# A Nanobody at the Surface of SepF

The target is the cell division protein SepF, from the Terrabacteria group.

Target sequence: MADAGHRVPEVLVIVPTSFEEIPHVVQALREYKSVVLNLAAMSPDYTQRTIDFITGGTHAMDGNCERIGEGIFLFTPNCVRVSNQNQTSSV

Starting nanobody, numbered sequentially along the chain: QVQLVESGGGLVQPGGSLRLSCAASRSVPRPIAEGWYRQAPGKERESVASHIGGSFILYADSVKGRFTISRDNAKNTVYLQMNSLKPEDTAVYYCTTALDGVTPESWGQGTQVTVSS

Predicted complex (target, then binder):
């Protein structure tokens, strides 16, 4: 039985349709998974709440949050190295 | 659906290098995530390197500094350059793409990498 130690790097792409799915995203981060969250299917009324909820949970775990597109976010646990290829090419 | 074909695997000595390629059967709209997983005997499949949103790169700690992911858009091909290979890197390597999270992920059939003297 594999538990507690499912610290195998994984990248999940999640497209939630309701706010009740959002705690599962935080749980994925607790399991050391990175999450690409695409909010395109979620009601605009819940978008900011969703961002605030997951951002708070991610920071509580010393993880990272990045906006990668319109309504698309990357949340990573603290054990994943993230680099941005474009950070030195901007004017 | 798009088919992904990996190539470039093989047997190499410790400290050696290999370059894996992942060719798509047709042009794919800019995927939200693409990259490489590996699975060693008796272990779970793990993410090795990923491109996210076109500009962010994630590496597993075990390969940071030794592996580099890149993409050639003209050829619809994603590469994994593997340097300073160790016996621990022995695994079947799979490439994958995710368009948006609604369309099922595409996976290749895998290519074997063996690092042994």
């Amino acid at each position: 039985m594999a538990d507690a130690g499912h610290r195998v790097p994984e990248v999940l792409v999640i497209v939630p349709t309701s706010f009740e799915e959002i705690p599962h995203v935080v749980q994925a981060l607790r399991e050391y998974k990175s999450v690409v969250l695409n909010l395109a299917a979620m009601s605009p009324d819940y978008t900011q709440r969703t961002i605030d909820f997951i951002t708070g949970g991610t920071h509580a775990m010393d993880g990272n949050c990045e906006r990668i597109g319109e309504g698309i976010f990357l949340f990573t646990p603290n054990c994943v190295r993230v680099s941005n290829q474009n950070q030195t090419s901007s004017v | 659906q798009v088919q992904l074909v990996e190539s470039g695997g093989g047997l190499v000595q410790p400290g050696g290098s290999l370059r894996l390629s992942c060719a798509a059967s047709r042009s794919v709209p800019r995927p939200i995530a693409e990259g490489w997983y590996r699975q060693a005997p008796g272990k779970e499949r793990e993410s090795v390197a990923s491109h996210i949103g076109g500009s962010f790169i994630l590496y597993a700690d075990s390969v940071k500094g030794r592996f580099t992911i890149s993409r050639d858009n003209a050829k619809n091909t994603v590469y994994l350059q593997m340097n300073s290979l160790k016996p621990e890197d022995t695994a079947v390597y799979y490439c994958t793409t995710a368009l948006d999270g609604v369309t099922p992920e595409s996976w290749g059939q895998g290519t074997q990498v063996t690092v042994s003297s």

Every structure and binding effect described here is predicted by computation, not measured.

## The CDR2 side chains and the surroundings of target V13

The first mutant combines F56N and L58M in CDR2, and computed binding falls far below that of the starting design, which is the initial reference. F56 lies against target E66, I68, L74, V82 and N84, while L58 sits among target L74, T76, V80 and V82. The mutant cannot be placed reliably, so its contacts are unknown. Asparagine is a small, polar replacement for a ring on this largely hydrophobic surface, and methionine is more flexible than leucine, but either substitution could be responsible.

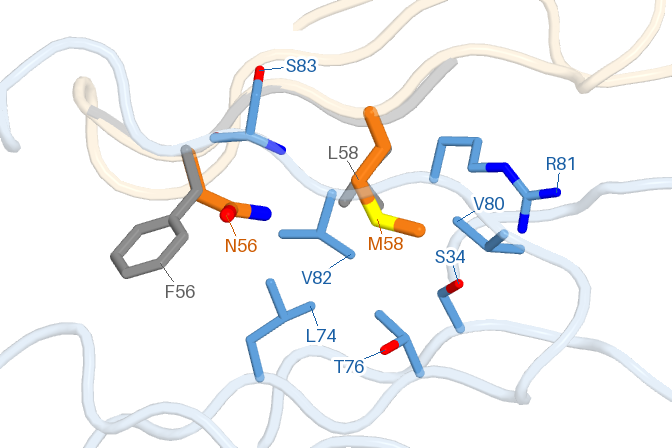
F56N and L58M laid onto the reference pose near target L74, T76, V80 and V82, with old side chains gray, new ones orange and target residues blue. In every panel, a dashed line is a polar contact in that particular model; a bond that most other predictions lack is treated as absent in the text.

A98F, in CDR3, is strongly disfavored by the calculation. The alanine only grazes target V13, and with phenylalanine no dependable complex emerges. A ring suits valine chemically, so the difficulty may lie in fitting its bulk at the base of the loop.

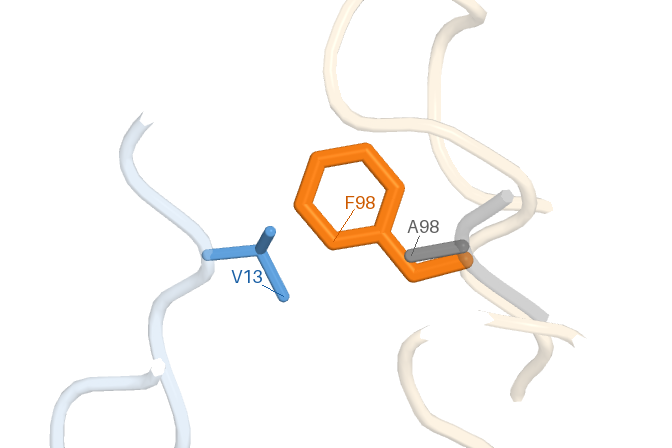
A98F beside target V13.

The CDR1 substitution A33Q is expected to hurt. This alanine also lies just within reach of target V13, and the mutant's placement is uncertain. Glutamine plausibly brings too much length and polarity to a spot beside a nonpolar side chain.

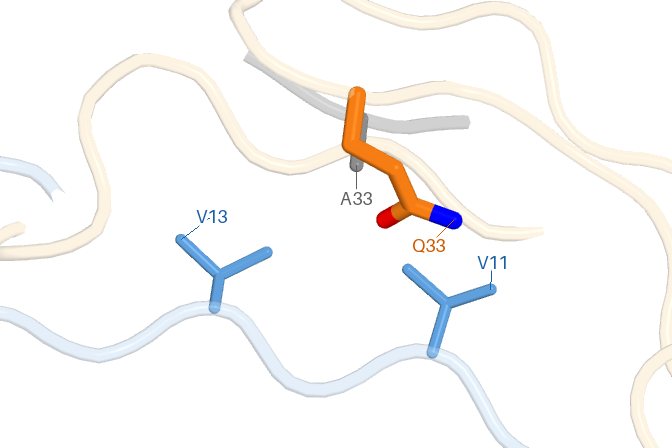
A33Q with target V11 and V13.

## The CDR2 strand and its neighboring loops

With I57L in CDR2, computed binding goes up. Both residues make a main-chain hydrogen bond with target S83 and rest against target Q85, while binder I52 loses its contact with target L74. These contacts do not explain the gain. Leucine is carried forward, and this mutant becomes the reference.

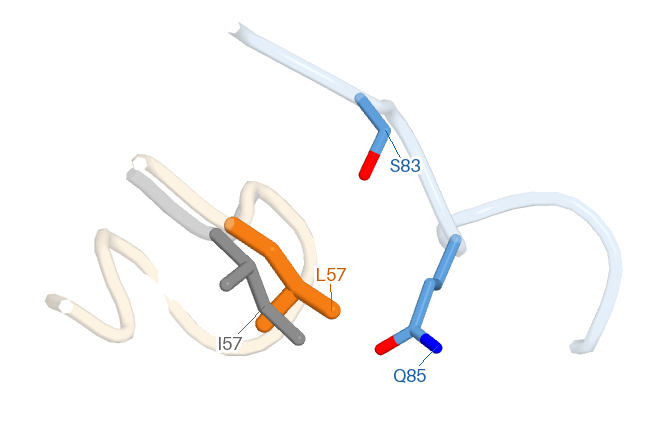
I57L alongside target S83 and Q85.

Pairing I32L in CDR1 with F56V is predicted to be very harmful. In the reference, I32 meets target V13, V36 and I72, and F56 covers target E66, I68, L74 and N84. The mutant has no trustworthy pose. Both substitutions keep hydrophobic character but alter shape, which suggests poorer packing without showing which site is at fault.

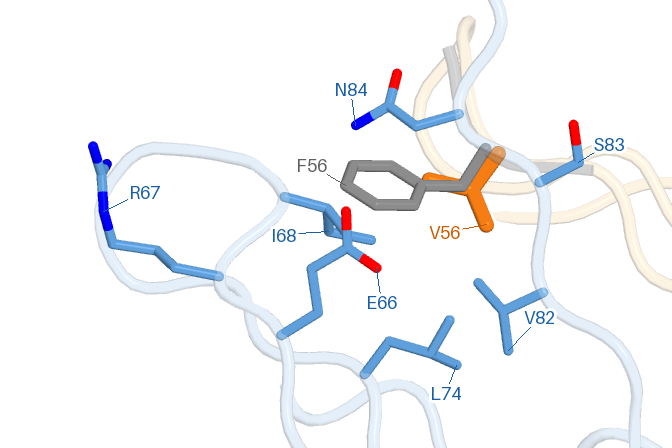
F56V near target E66, I68, L74 and N84.

A98F, now made in the L57 background, underperforms the reference in silico. Here the ring makes a fuller contact with target V13 than alanine does, but binder D61 loses its contact with target C79. The larger side chain may gain its local contact at the expense of the fit elsewhere.

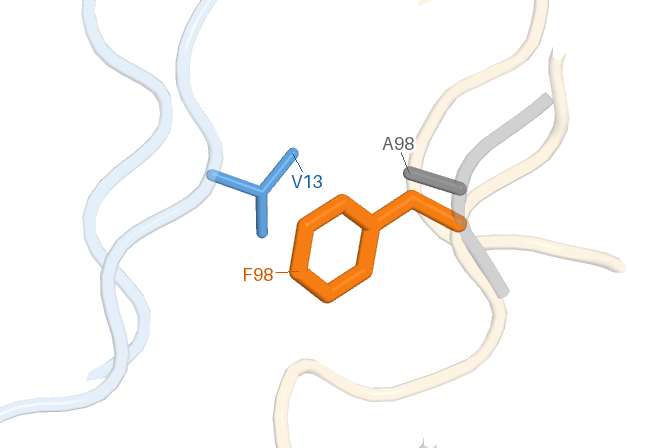
A98F and target V13.

The combination of I52W in CDR2 and D100L in CDR3 is expected to hurt badly. I52 leans on target V36, whereas D100 only skims target V13, V15 and N38. The calculation finds no convincing arrangement for the mutant. Tryptophan may crowd its site, or losing aspartate may disturb the loop, and the pair cannot distinguish these explanations.

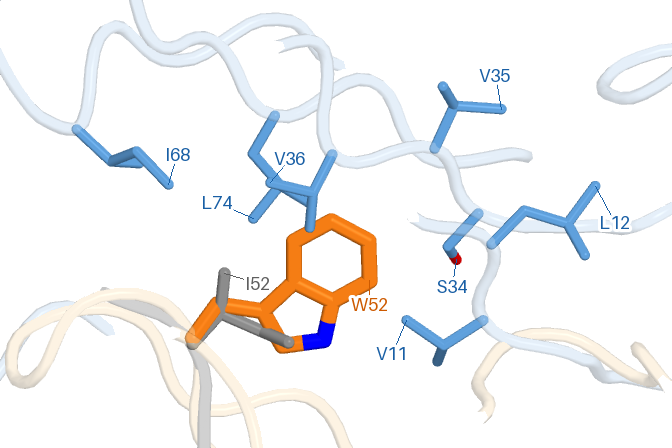
I52W laid onto the reference pose near target S34, V36, I68 and L74.

L57K sends computed binding sharply down. The leucine pairs its backbone with target S83 and lays its side chain against target Q85, but the lysine mutant cannot be positioned with confidence. Lysine could in principle make the same backbone bond, so its charge or flexibility is the likelier problem.

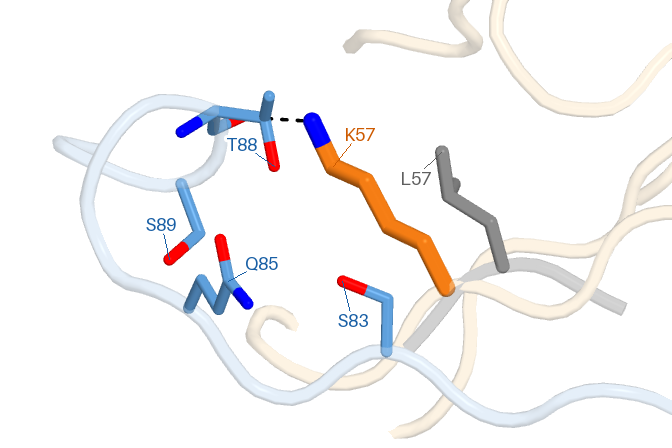
L57K with target S83, Q85, T88 and S89.

In CDR3, G101R is heavily disfavored by the calculation. Glycine has only marginal contact with target V13 and V15, and arginine does settle against the latter. Valines offer nothing to compensate a positive charge, however, so the cost of drawing arginine partly out of water may outweigh the added contact.

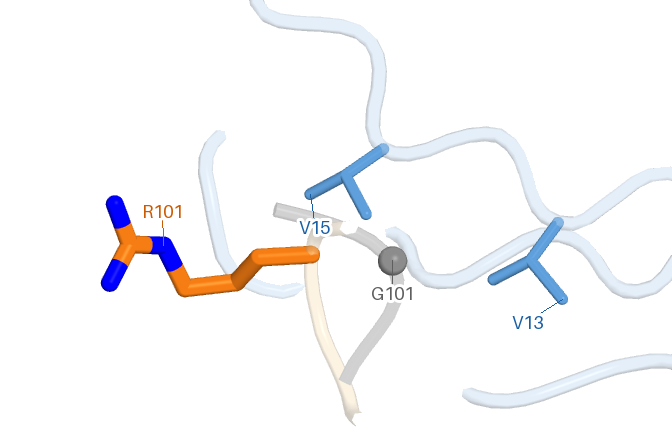
G101R beside target V13 and V15.

## CDR1 and CDR2 on the face of the sheet

The CDR1 double mutant I32L and A33R underperforms by a wide margin in silico. The reference sets I32 on target V13, V36 and I72, with A33 at the fringe of target V13. No reliable complex is available for comparison. Trouble with a long polar residue at 33 would agree with A33Q, but I32L is never tested alone and may share the blame.

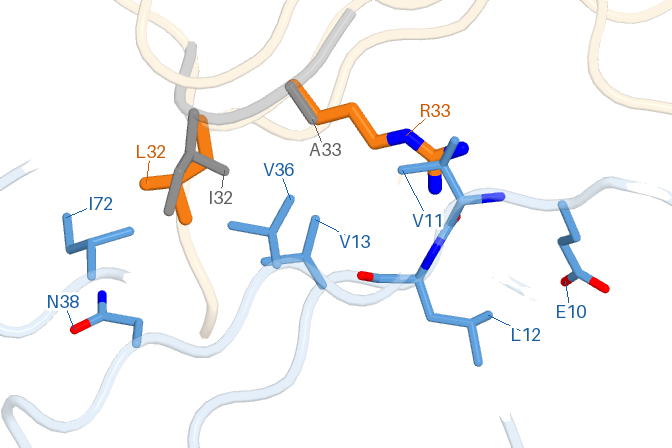
I32L and A33R laid onto the reference pose near target V11, V13, V36 and I72.

F56R is predicted to be highly harmful. It removes the ring that spans target E66, I68, L74 and N84, and leaves the binding mode unresolved. Although arginine might seem a natural partner for target E66, the nonpolar target residues I68 and L74 probably make this a poor place for a charge.

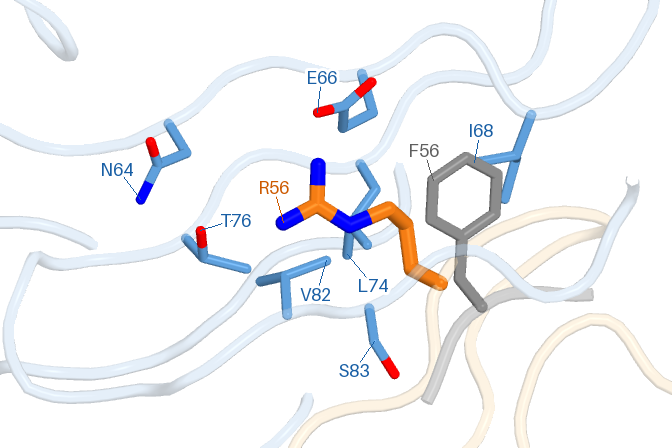
F56R laid onto the reference pose among target E66, I68, L74 and V82.

When L58T and Y59E are made together in CDR2, computed binding goes down. Leucine reaches target L74, T76, V80 and V82, of which threonine retains only V80. E59 preserves the main-chain hydrogen bond to target R81 and adds a salt bridge to it, but binder D61 loses its own bridge to that arginine. Binder I52 regains contact with target L74. The mutant thus appears to trade one ion pair for another while giving up hydrophobic coverage at 58, though neither substitution is isolated.

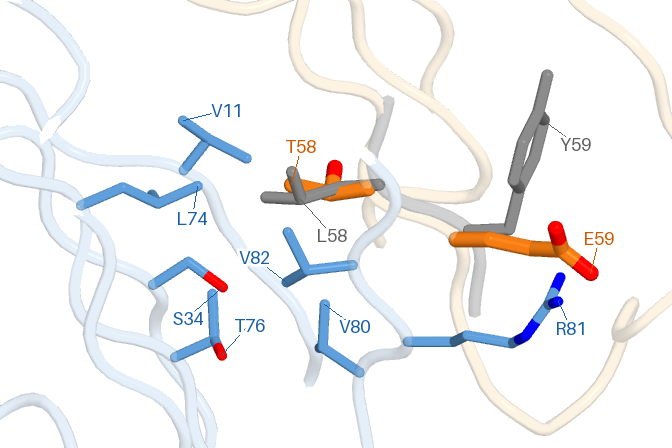
L58T and Y59E with target L74, T76, V80, R81 and V82.

## The CDR2 and CDR3 turns

G53F in CDR2 and G101F in CDR3 together are strongly favored by the calculation. G53 scarcely reaches target I68, whereas F53 lies against target I68 and I72. Likewise, G101 merely brushes target V13 and V15, whereas F101 spreads across target V13, V15, V36, N38 and I72. Elsewhere, binder E46 gains a contact with target V8, and binder I32 loses one with target I72.

The rings probably bury hydrophobic surface that the glycines leave uncovered, without the charge that arginine brings to 101. How the benefit divides between them is unknown. Both are carried forward with L57 in the new reference.

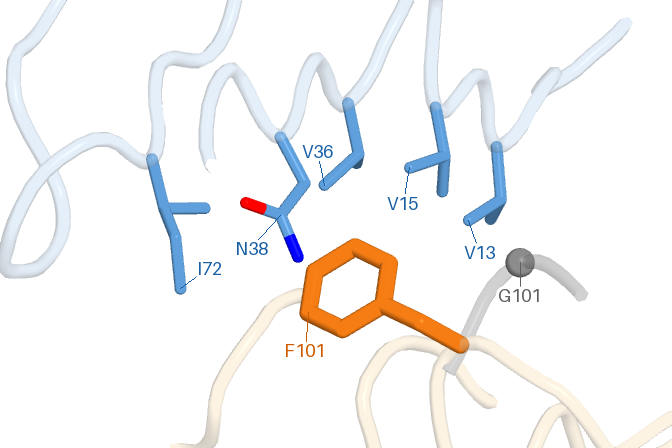
G101F with target V13, V15, V36, N38 and I72.

S55G, in CDR2, is predicted to be harmless, leaving computed binding about level. Glycine keeps the backbone hydrogen bond that serine makes with target Q85, which suggests that the main chain matters more here than the hydroxyl. Binder I52 picks up target L74, while binder F53 lets go of target I72. The reference retains serine.

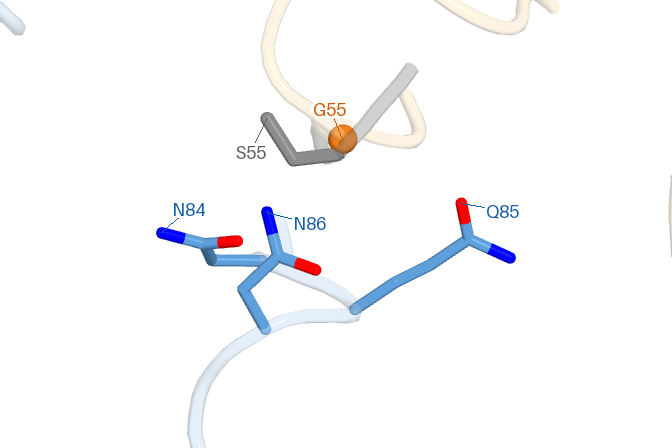
S55G alongside target N84, Q85 and N86.

## The patch around target L74

F56V, this time alone, makes little difference to computed binding. Valine keeps the contact with target L74 and gives up those with target E66, I68 and N84, so nonpolar cover of target L74 may be enough in this background. The result does not prove that I32L causes the earlier pair's decline, because F53 and F101 are now present and could compensate. F56 stays in the reference.

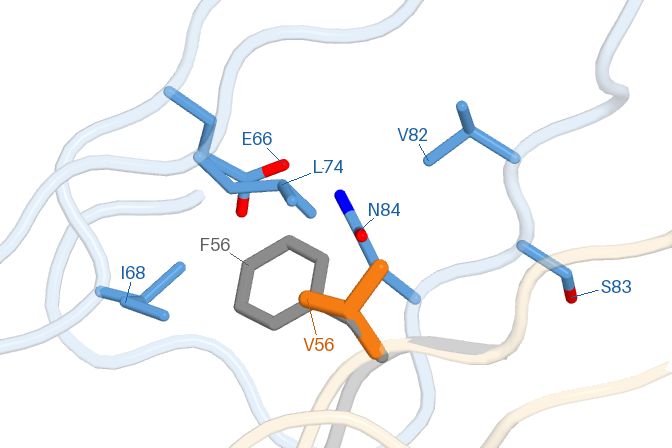
F56V with target E66, I68, L74 and N84.

At the same position, F56K is expected to hurt severely. The ring's contacts with target E66, I68, L74 and N84 give way to a complex too uncertain to interpret. Taken with the arginine and valine mutants, this suggests that the site accepts a loss of size more readily than a positive charge.

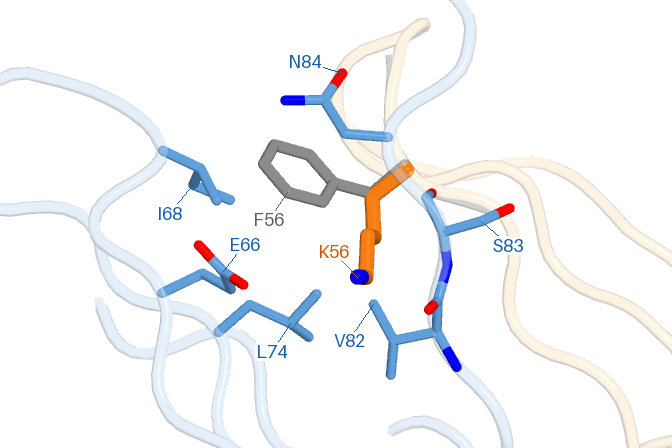
F56K laid onto the reference pose near target E66, I68, L74 and N84.

The mutant carrying F56Y and L58I greatly underperforms the reference in silico. Tyrosine retains the phenylalanine's contacts and adds a hydrogen bond to target N84, and binder S55 gains one to target N86. Isoleucine, however, holds only target L74 and V80, losing target T76 and V82, while binder E46 parts from target V8. As with threonine, branching close to the backbone at 58 may fit poorly, though a cost from the tyrosine hydroxyl cannot be excluded. The added hydrogen bonds do not rescue the pair.

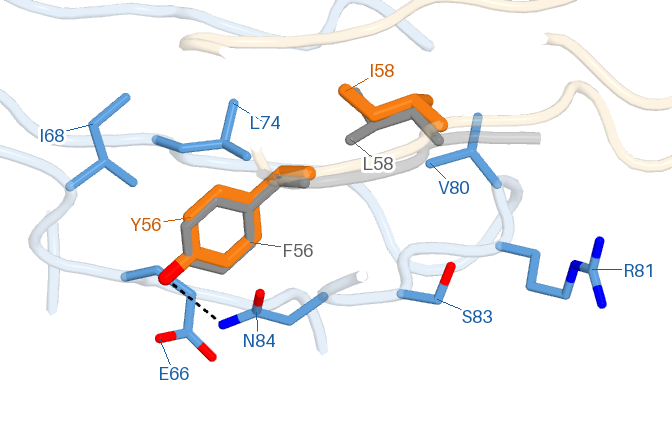
F56Y and L58I with target E66, I68, L74, V80 and N84.

## The interface as a whole

The best design carries G53F, I57L and G101F, and its predicted binding is far better than that of the starting nanobody.

Final sequence: QVQLVESGGGLVQPGGSLRLSCAASRSVPRPIAEGWYRQAPGKERESVASHIFGSFLLYADSVKGRFTISRDNAKNTVYLQMNSLKPEDTAVYYCTTALDFVTPESWGQGTQVTVSS

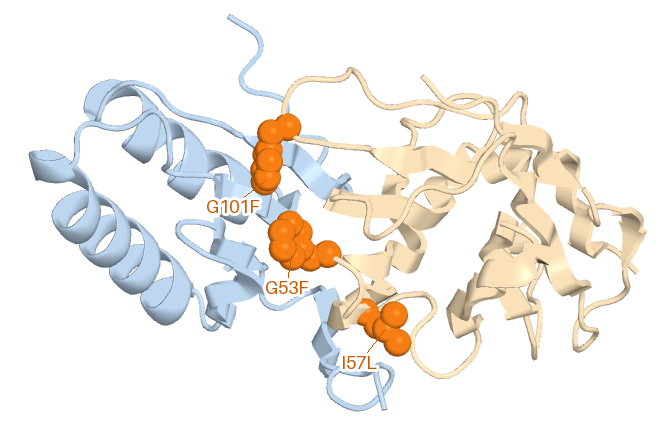
The whole final complex, with the target pale blue, the binder pale orange and the side chains changed by G53F, I57L and G101F as orange spheres.

The predictions favor a binder that pairs with the SepF backbone and covers the adjoining hydrophobic sheet. Binder S55, L57, Y59 and D61 make main-chain hydrogen bonds with target Q85, S83, R81 and C79, respectively. The framework holds the target's N-terminal stretch, with binder Y37, E44 and S47 hydrogen-bonding to target V11, H6 and P9, although no mutant tests these positions.

Among side chains, the calculation prefers phenylalanines at 53 and 101, as a pair, over the target surface formed by V13, V15, V36, I68 and I72. It favors leucine at 57 and supports keeping leucine at 58 and isoleucine at 32 and 52, though these last three are changed only in double mutants. Position 56 appears to need a nonpolar residue against target L74, with valine sufficient once the new rings are present. Position 55 accepts serine or glycine, and 33 and 98 fare better as alanine than with the larger residues tried.

The predictions argue against positive charge at 56, 57 or 101, and against seeking an extra hydrogen bond or salt bridge at the price of packing around position 58.